Designing a minibinder for a STAS/SEC14 domain, step by step

The target is a STAS/SEC14 domain-containing protein from Gammaproteobacteria, and the sequence shown may be one domain of it.

Target sequence: MTPNYDISQDDHNITWVVLHEPHSLDDLIEVVADVADNYPNRLRLYDMRKFTFNLSSEDVQAISEFGKIKFKNPGRIALLVKDKLSFGIMRIFEAHRSQAGIARIRVFWEDAEAINWLRQEAKDMDATD

The binder is a 63-residue minibinder built from three helices joined by loops.

Starting design: MTEEERKFAEAKALFLEIMRELAAEGMPMTKEEALKVALYLIAYLKAMLIVEMVKRDHPELFN

The two are predicted to dock like this:
């Protein structure tokens, strides 16, 4: 039985992580580890539009710290949300993770906007050299 | 201004920014929703203050 998430990679080297149902802290740690171990590219999209937020603030902080340890190369993370609570919590997560500008995290309502933003990072990285 | 007061002012500014962004999308929060989000923000503030205090006193435990 697959965990309640799916990981795929598209033609633009964006890793898609689709969360399907409520997850415990341990389940989300597994997601982060799976992405880090098997899909270590720099552009990631977490689709949370079906995710019911049932984690404590401590759980969210633990996931954030685990992600920092597993992903040392900076890149962009797009978070797709569907409701006001998820938006608010993920915006706080964004602020926490984006300190010093090492990784860029941004919250979106629509997948097309998230994809466009992630692809702009690829252009920016090419242009800086 | 104390470090705690500065961190709290920053947290209030972030919360206001979030509320304005939601209002601009036509999705203002109820008081109950806002309180729930604020609790997450308070938790992050406390964590940052605790880590800062420990790092000041025990810098050798940090990279």
């Amino acid at each position: 039985m697959t965990p309640n998430y799916d990981i795929s990679q598209d033609d633009h080297n964006i890793t898609w992580v689709v969360l399907h149902e409520p997850h415990s802290l341990d389940d989300l740690i597994e997601v982060v580890a799976d992405v880090a171990d098997n899909y270590p590219n720099r552009l990631r999209l977490y689709d949370m539009r079906k995710f019911t937020f049932n984690l404590s603030s401590e759980d969210v902080q633990a996931i954030s710290e685990f992600g920092k340890i597993k992903f040392k190369n900076p890149g962009r993370i797009a978070l797709l949300v569907k409701d006001k609570l998820s938006f608010g919590i993920m915006r706080i997560f964004e602020a926490h993770r984006s300190q010093a500008g090492i990784a860029r995290i941004r919250v979106f309502w629509e997948d097309a906007e998230a994809i466009n933003w992630l692809r702009q990072e690829a252009k920016d990285m090419d242009a800086t050299d | 201004m104390t470090e705690e007061e500065r961190k709290f002012a920053e947290a209030k500014a972030l919360f206001l920014e979030i509320m304005r962004e939601l209002a601009a999308e036509g999705m203002p929060m109820t008081k109950e929703e806002a309180l729930k989000v604020a609790l997450y923000l308070i938790a992050y503030l406390k964590a940052m203050l605790i880590v800062e205090m420990v790092k000041r006193d025990h810098p050798e435990l940090f990279n």

The site on the target is mostly helical. Ser57, Val60, Lys84, Leu85, Phe87, Gly88, Ile89, Arg91, Ile92, Ala95 and His96 lie in helices, while Phe53, Leu55, Ser56, Lys82 and Trp109 lie in loops. It therefore offers greasy and aromatic surface alongside positive charge. Nothing here was measured in a laboratory: the structures and the binding outcomes are all computed. Each step below makes one or two edits to the current lead, which is the starting design until an edited version replaces it.

Step 1. Problem: Leu22 lies on the binder's helix 1 and Val37 on its helix 2. What happens with L22Y + V37N? Solution: The modelled interaction gets much weaker, and the current lead stays. In the lead, the binder's Leu22 packs against the target's Lys84, Phe87 and Trp109, and Val37 packs against Gly88. With both edits, the model no longer settles on a trustworthy placement, so the new contacts can't be read. Added polarity in greasy contacts may be the cause, but the two edits can't be separated.

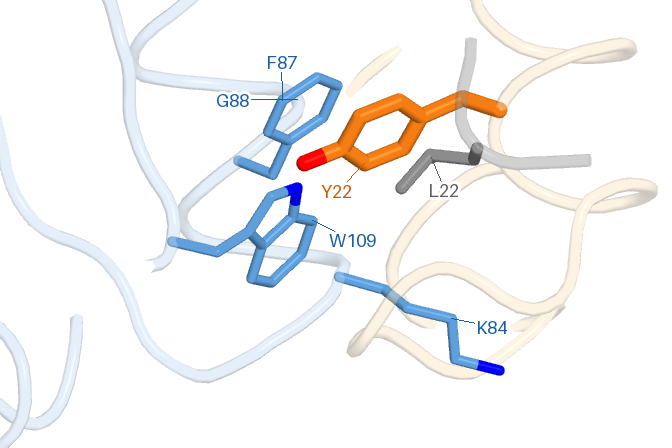
L22Y laid onto the earlier design's pose, with the old side chain in gray, the new one in orange and the target's Lys84, Phe87, Gly88 and Trp109 in blue. In every panel, a dashed line is a polar contact in that particular model; some don't hold up in repeat predictions, and the text doesn't count them.

Step 2. Problem: Glu33 is on helix 2 and Tyr44 on helix 3. Can the binder take E33Q + Y44N? Solution: It comes out behind in the prediction, so the edits are dropped. Glu33 forms a salt bridge with the target's Lys84, and Tyr44 packs on His96. The edited complex has no reliable pose. Glutamine is uncharged and can't keep the salt bridge, which may contribute, though Y44N changes at the same time.

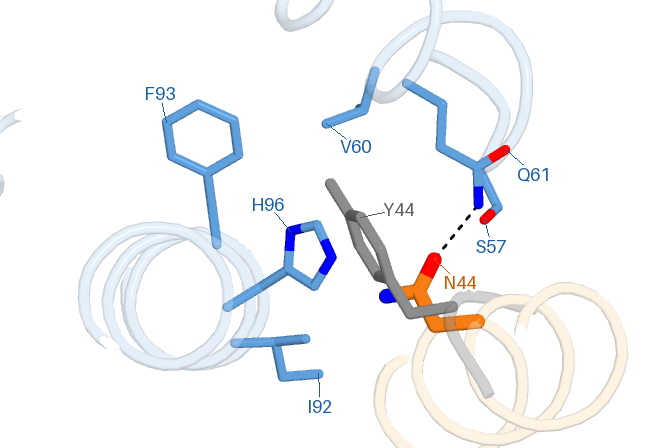
Y44N near the target's Ser57, Val60, Gln61, Ile92, Phe93 and His96.

Step 3. Problem: Leu14 sits on helix 1 and Met27 in the loop that follows it. Does L14W + M27L, one larger side chain and one similar in size, help? Solution: The modelled interaction gets weaker, and the lead is unchanged. Leu14 packs on the target's Ile92 and Ala95, and Met27 on Lys84 and Trp109. Neither new contact can be trusted, because the prediction is unsure how the edited binder sits. Tryptophan may be too bulky beside Ile92 and Ala95, but the pairing leaves that open.

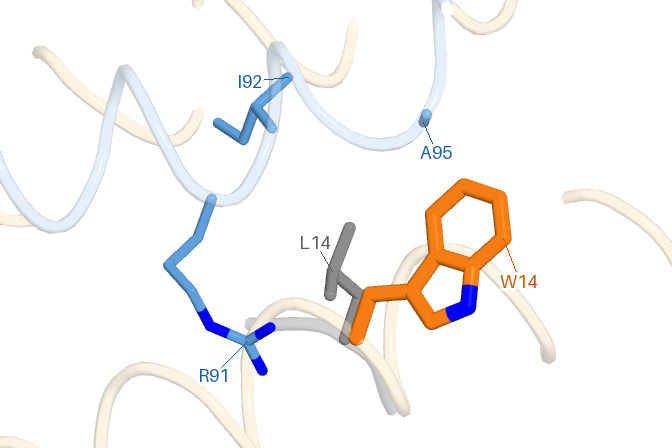
L14W beside the target's Arg91, Ile92 and Ala95.

Step 4. Problem: Now helix 1 takes a smaller residue at one position and a greasy one in place of a charge: L14A + E17L. Which way does the prediction move? Solution: It moves down, with the edited binder plainly behind, and the lead carries on. Leu14 packs on the target's Ile92 and Ala95, while Glu17 makes a salt bridge with Arg91. No dependable pose remains after the edits. Alanine offers less greasy surface and leucine carries no charge, so either could plausibly contribute.

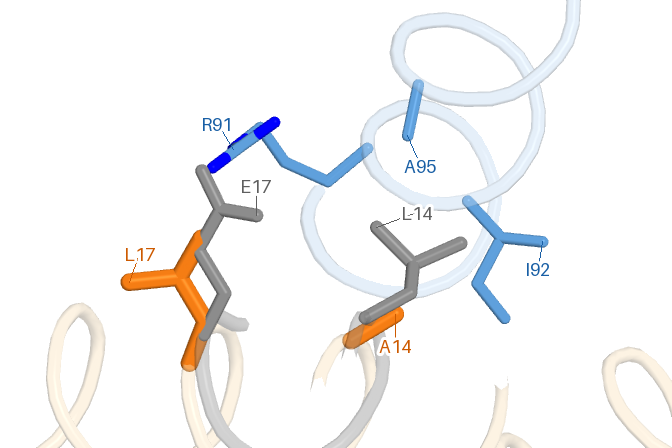
L14A and E17L beside the target's Arg91, Ile92 and Ala95.

Step 5. Problem: Glu17 on helix 1 becomes aspartate, which has the same charge on a shorter side chain. What does E17D do? Solution: The prediction hardly moves, and the lead is kept. Glu17's salt bridge with the target's Arg91 shrinks to a marginal contact from Asp17, probably because the side chain is shorter. Elsewhere, the binder's Glu25 now packs on Trp109, while Ala43 loses a backbone hydrogen bond to Gln61.

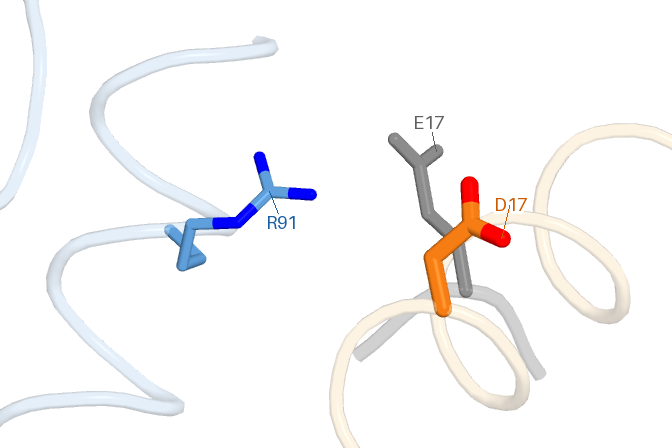
E17D beside the target's Arg91.

Step 6. Problem: What if the charge at that helix 1 position goes altogether, as in E17A? Solution: The predicted strength is again about level, and the edit is not carried forward. The salt bridge from Glu17 to the target's Arg91 disappears, and Ala17 has no lasting contact with the target. Glu25 again gains packing on Trp109. With two replacements leaving the prediction level, this salt bridge seems to add little by itself.

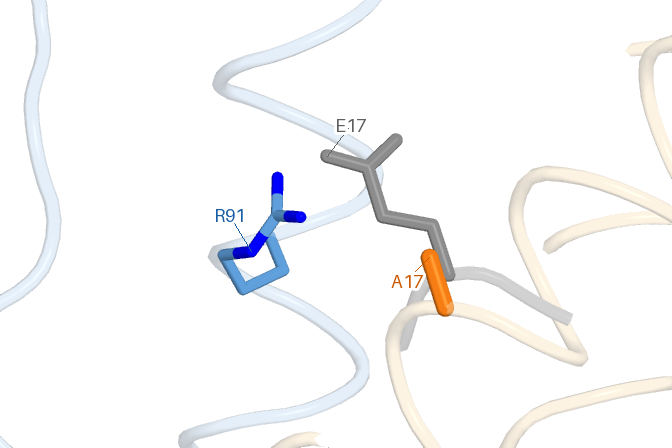
E17A beside the target's Arg91.

Step 7. Problem: Leu22 is on helix 1 and Tyr40 on helix 2. How does L22Y + Y40L fare, with a tyrosine added at one position and removed at the other? Solution: It falls far behind in the prediction, and the lead remains. Leu22 packs on the target's Lys84, Phe87 and Trp109. Tyr40 packs on Phe53, Ser56, Ser57, Val60 and Ile89, and its side chain hydrogen-bonds to the backbone of Leu55. The model finds no convincing pose for the pair. Leucine can't make that hydrogen bond, a likely part of the loss, but L22Y may matter as much.

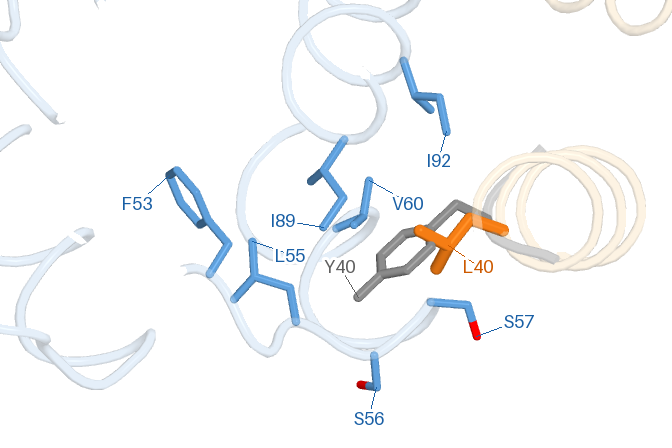
Y40L near the target's Phe53, Leu55, Ser56, Ser57, Val60, Ile89 and Ile92.

Step 8. Problem: Glu25 is near the end of helix 1 and Val37 is on helix 2. What does E25D + V37E bring? Solution: A much weaker modelled interaction, so the lead holds. Glu25 has only a marginal contact with the target's Trp109, whereas Val37 packs on Gly88. The edited complex can't be placed with confidence. Putting a charge where valine packs is a reasonable suspect, though the step doesn't isolate it.

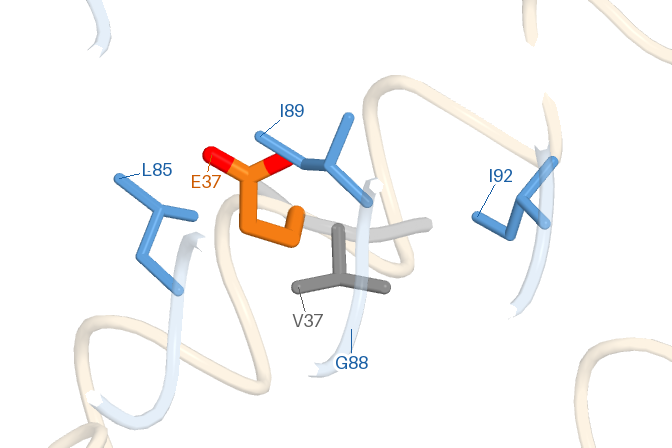
V37E laid onto the earlier design's pose, near the target's Leu85, Gly88, Ile89 and Ile92.

Step 9. Problem: Would the opposite charge on helix 2, along with a change in the first loop, suit the site? The edits are M27I + V37K. Solution: The prediction drops sharply, and neither edit is kept. Met27 packs on the target's Lys84 and Trp109, and Val37 on Gly88, but the new pose is too uncertain to show what replaces them. Lysine, like glutamate, is charged where valine is greasy, which may explain some of the loss.

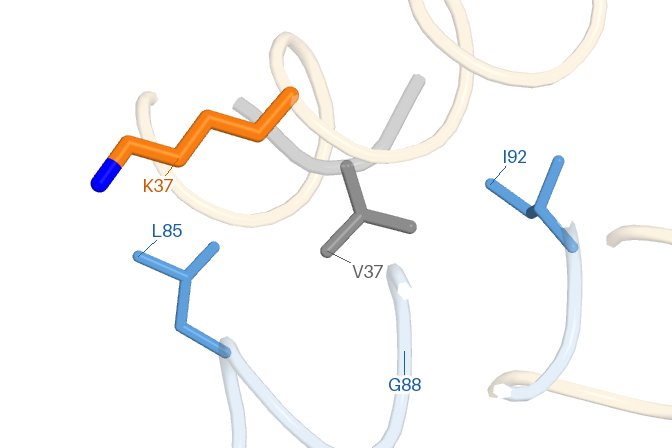
V37K laid onto the earlier design's pose, near the target's Leu85, Gly88 and Ile92.

Step 10. Problem: Glu21 is on helix 1 and Met27 in the loop after it. What follows from reversing a charge and trimming a side chain, E21R + M27A? Solution: The modelled interaction becomes far weaker, and the lead is untouched. Glu21 packs on the target's Phe87 and forms a salt bridge with Arg91, while Met27 packs on Lys84 and Trp109. No clear pose survives. An arginine facing Arg91 would swap attraction for repulsion, a probable contributor alongside the smaller residue at 27.

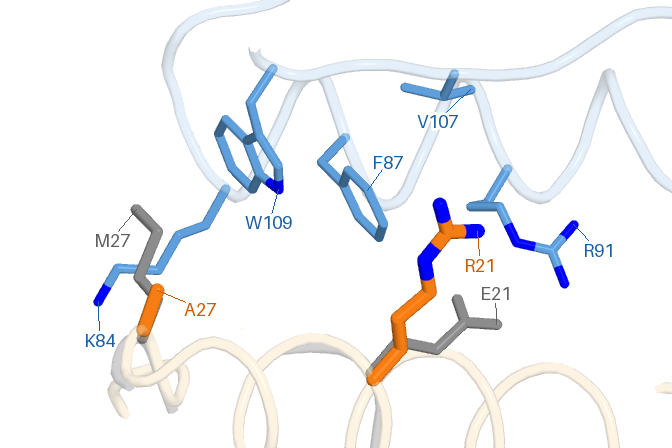
E21R and M27A near the target's Lys84, Phe87, Arg91, Val107 and Trp109.

Step 11. Problem: Could an aromatic residue serve on helix 1 if helix 2 also takes a polar one, as in E21W + V37N? Solution: The pair lands far behind in the prediction, and the lead continues. Glu21's packing on the target's Phe87, its salt bridge with Arg91 and Val37's packing on Gly88 are all left without a reliable counterpart. Tryptophan could still stack on greasy surface but has no charge to offer Arg91. That may be one cost, and asparagine's polarity another.

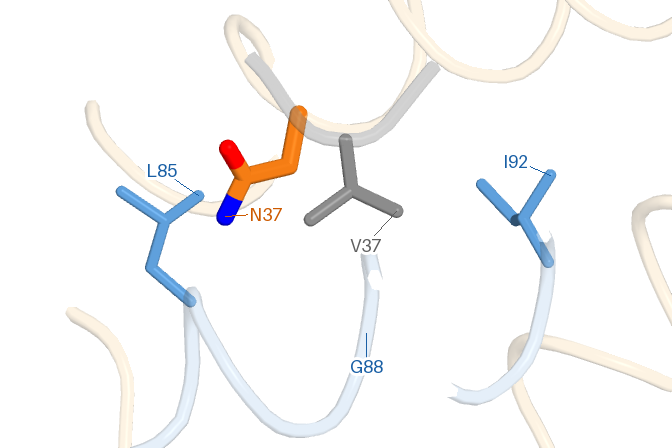
V37N laid onto the earlier design's pose, near the target's Leu85, Gly88 and Ile92.

Step 12. Problem: Glu25 is near the end of helix 1 and Pro28 is in the loop beyond it. What does E25V + P28K do? Solution: It comes out ahead in the prediction and becomes the current lead, with both edits carried forward. Glu25 had only grazed the target's Trp109, whereas Val25 packs on it. The backbone hydrogen bond from position 28 to Lys84 is still there with lysine, although Ala43 loses its backbone hydrogen bond to Gln61. A greasy residue beside an aromatic one plausibly helps, but the share due to P28K is unknown.

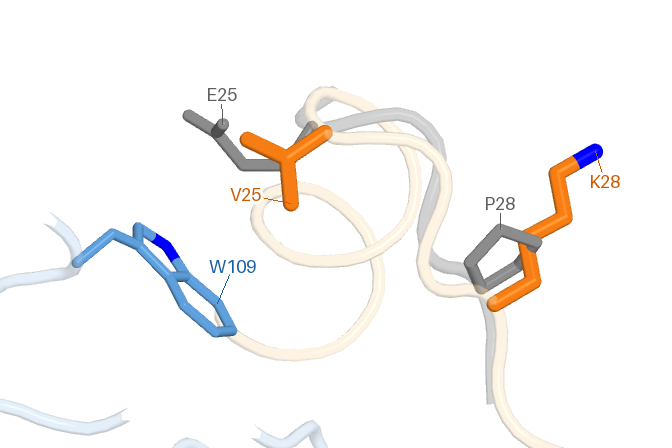
E25V and P28K, with the target's Trp109.

Step 13. Problem: Ile18 lies on helix 1. Can a polar side chain of similar length take its place, as in I18Q? Solution: No, the modelled interaction gets much weaker, and the lead keeps its isoleucine. Ile18 packs on the target's Phe87, Arg91 and Ile92, and with glutamine the model loses its confident pose. Only one residue changes, so the drop belongs to this edit. Polarity in a greasy contact is the likely reason.

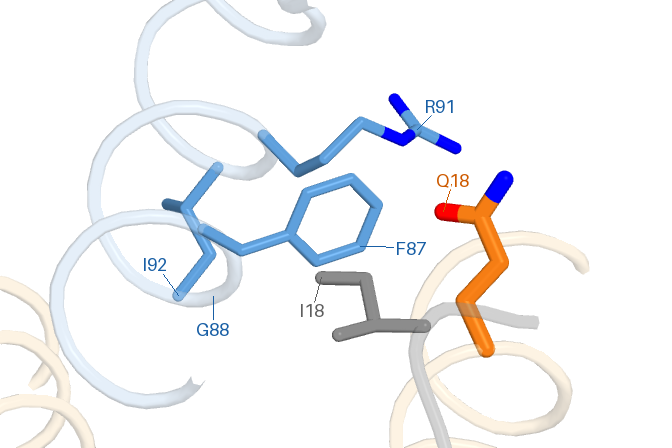
I18Q laid onto the earlier design's pose, near the target's Phe87, Gly88, Arg91 and Ile92.

Step 14. Problem: Tyr44 and Met48 are both on helix 3. What does the pair of charged residues in Y44K + M48E do there? Solution: The binder comes out behind, and the lead stays. Tyr44 packs on the target's Gln61 and His96, while Lys44 makes only faint contact with Gln61, His96 and Gln99. Met48's slight touch on His96 vanishes with glutamate. The loss of packing fits the weaker prediction, though the edits aren't separated.

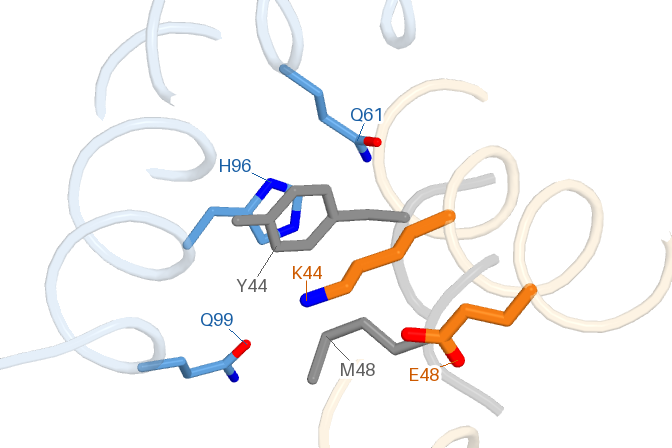
Y44K and M48E near the target's Gln61, His96 and Gln99.

Step 15. Problem: Ala43 sits in the loop between helices 2 and 3. Is there room for a larger greasy residue, as in A43I? Solution: The prediction says not, falling a long way, and alanine is retained. Ala43 makes only a marginal contact with the target's Ser57, and the isoleucine version has no dependable pose. The edit stands alone, so the loss is its own. Crowding by the larger side chain is a plausible reason.

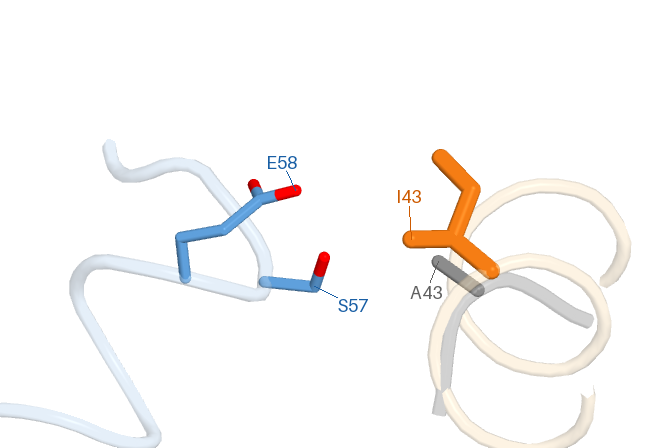
A43I laid onto the earlier design's pose, near the target's Ser57 and Glu58.

Step 16. Problem: Tyr40 is on helix 2 and Tyr44 on helix 3. What if both tyrosines go, as in Y40H + Y44G? Solution: The modelled interaction gets stronger, and the edited binder is the new current lead. His40 keeps the side-chain hydrogen bond to the backbone of the target's Leu55 and still packs on Ser56, Ser57 and Ile89, giving up only Phe53. Gly44 loses the contacts with Gln61 and His96, while the binder's Glu33 and Val37 gain packing on Leu85. Histidine is polar and aromatic like tyrosine, which may be why it is tolerated. The contacts don't show which edit brings the gain.

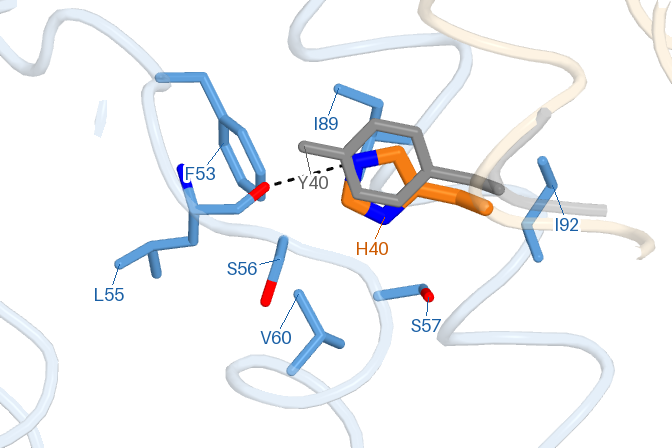
Y40H near the target's Phe53, Leu55, Ser56, Ser57, Val60, Ile89 and Ile92.

Step 17. Problem: Met53 is on helix 3. Does M53E, a greasy residue exchanged for a charged one, matter? Solution: It does, coming out ahead in the prediction, and the edit is carried forward. Neither Met53 nor Glu53 has a steady contact with the target, so the contacts don't explain the gain.

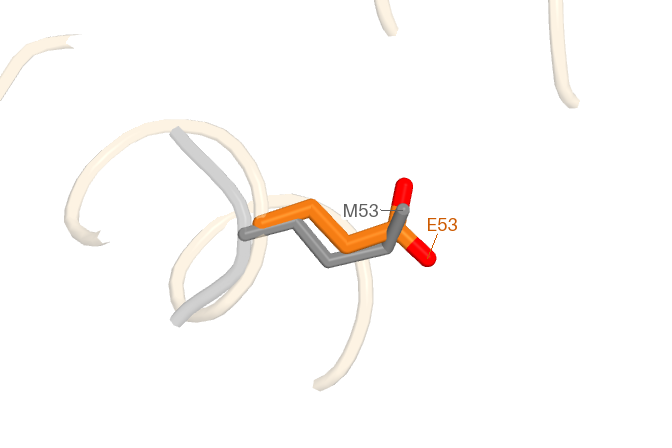
M53E, with no target residue close enough to be drawn.

The last lead is the best design overall. It combines E25V, P28K, Y40H, Y44G and M53E, and its modelled interaction is much stronger than that of the starting design.

Final design: MTEEERKFAEAKALFLEIMRELAAVGMKMTKEEALKVALHLIAGLKAMLIVEEVKRDHPELFN

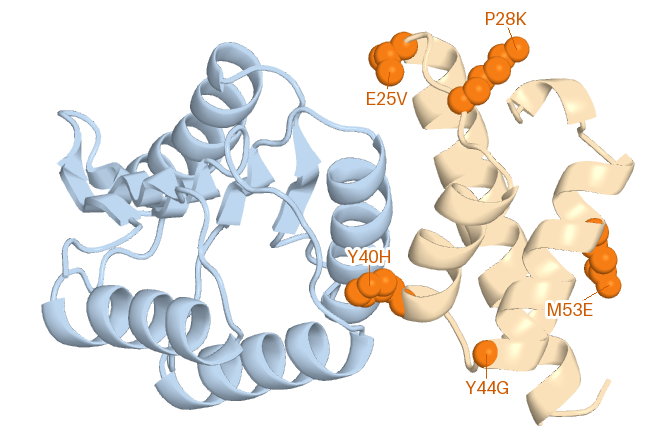
The whole final complex, with the target in pale blue, the binder in pale orange and the side chains that differ from the start as orange spheres.

What does this target want from a binder? The predictions favor a greasy stripe along helix 1. Ile18 has the clearest support, since a polar replacement alone is costly. Leu14, Leu22 and, in the next loop, Met27 also face greasy or aromatic surface, and every version that changes them does worse, though always with a second edit. Valine at 25, packing on the target's Trp109, belongs to a favored pair. On helix 2, position 37 appears to want a small greasy residue: asparagine, glutamate and lysine all appear in much weaker pairs. Position 40 seems to suit an aromatic side chain that can hydrogen-bond to the backbone of the target's Leu55, as both tyrosine and histidine do.

Negative charge suits the target's Arg91 and Lys84, but not equally everywhere. Glu21 looks worth keeping and Glu33 probably so, each tested only in pairs, while Glu17 can change to aspartate or alanine with little predicted effect. Position 44 need not touch the target, since glycine there is part of a favored pair. What the predictions advise against is polar or charged residues in the greasy stripe, positive charge facing Arg91, and bulk at Ala43. The gain from M53E is a reminder that a position away from the interface can also shift the prediction, here for reasons the contacts leave open.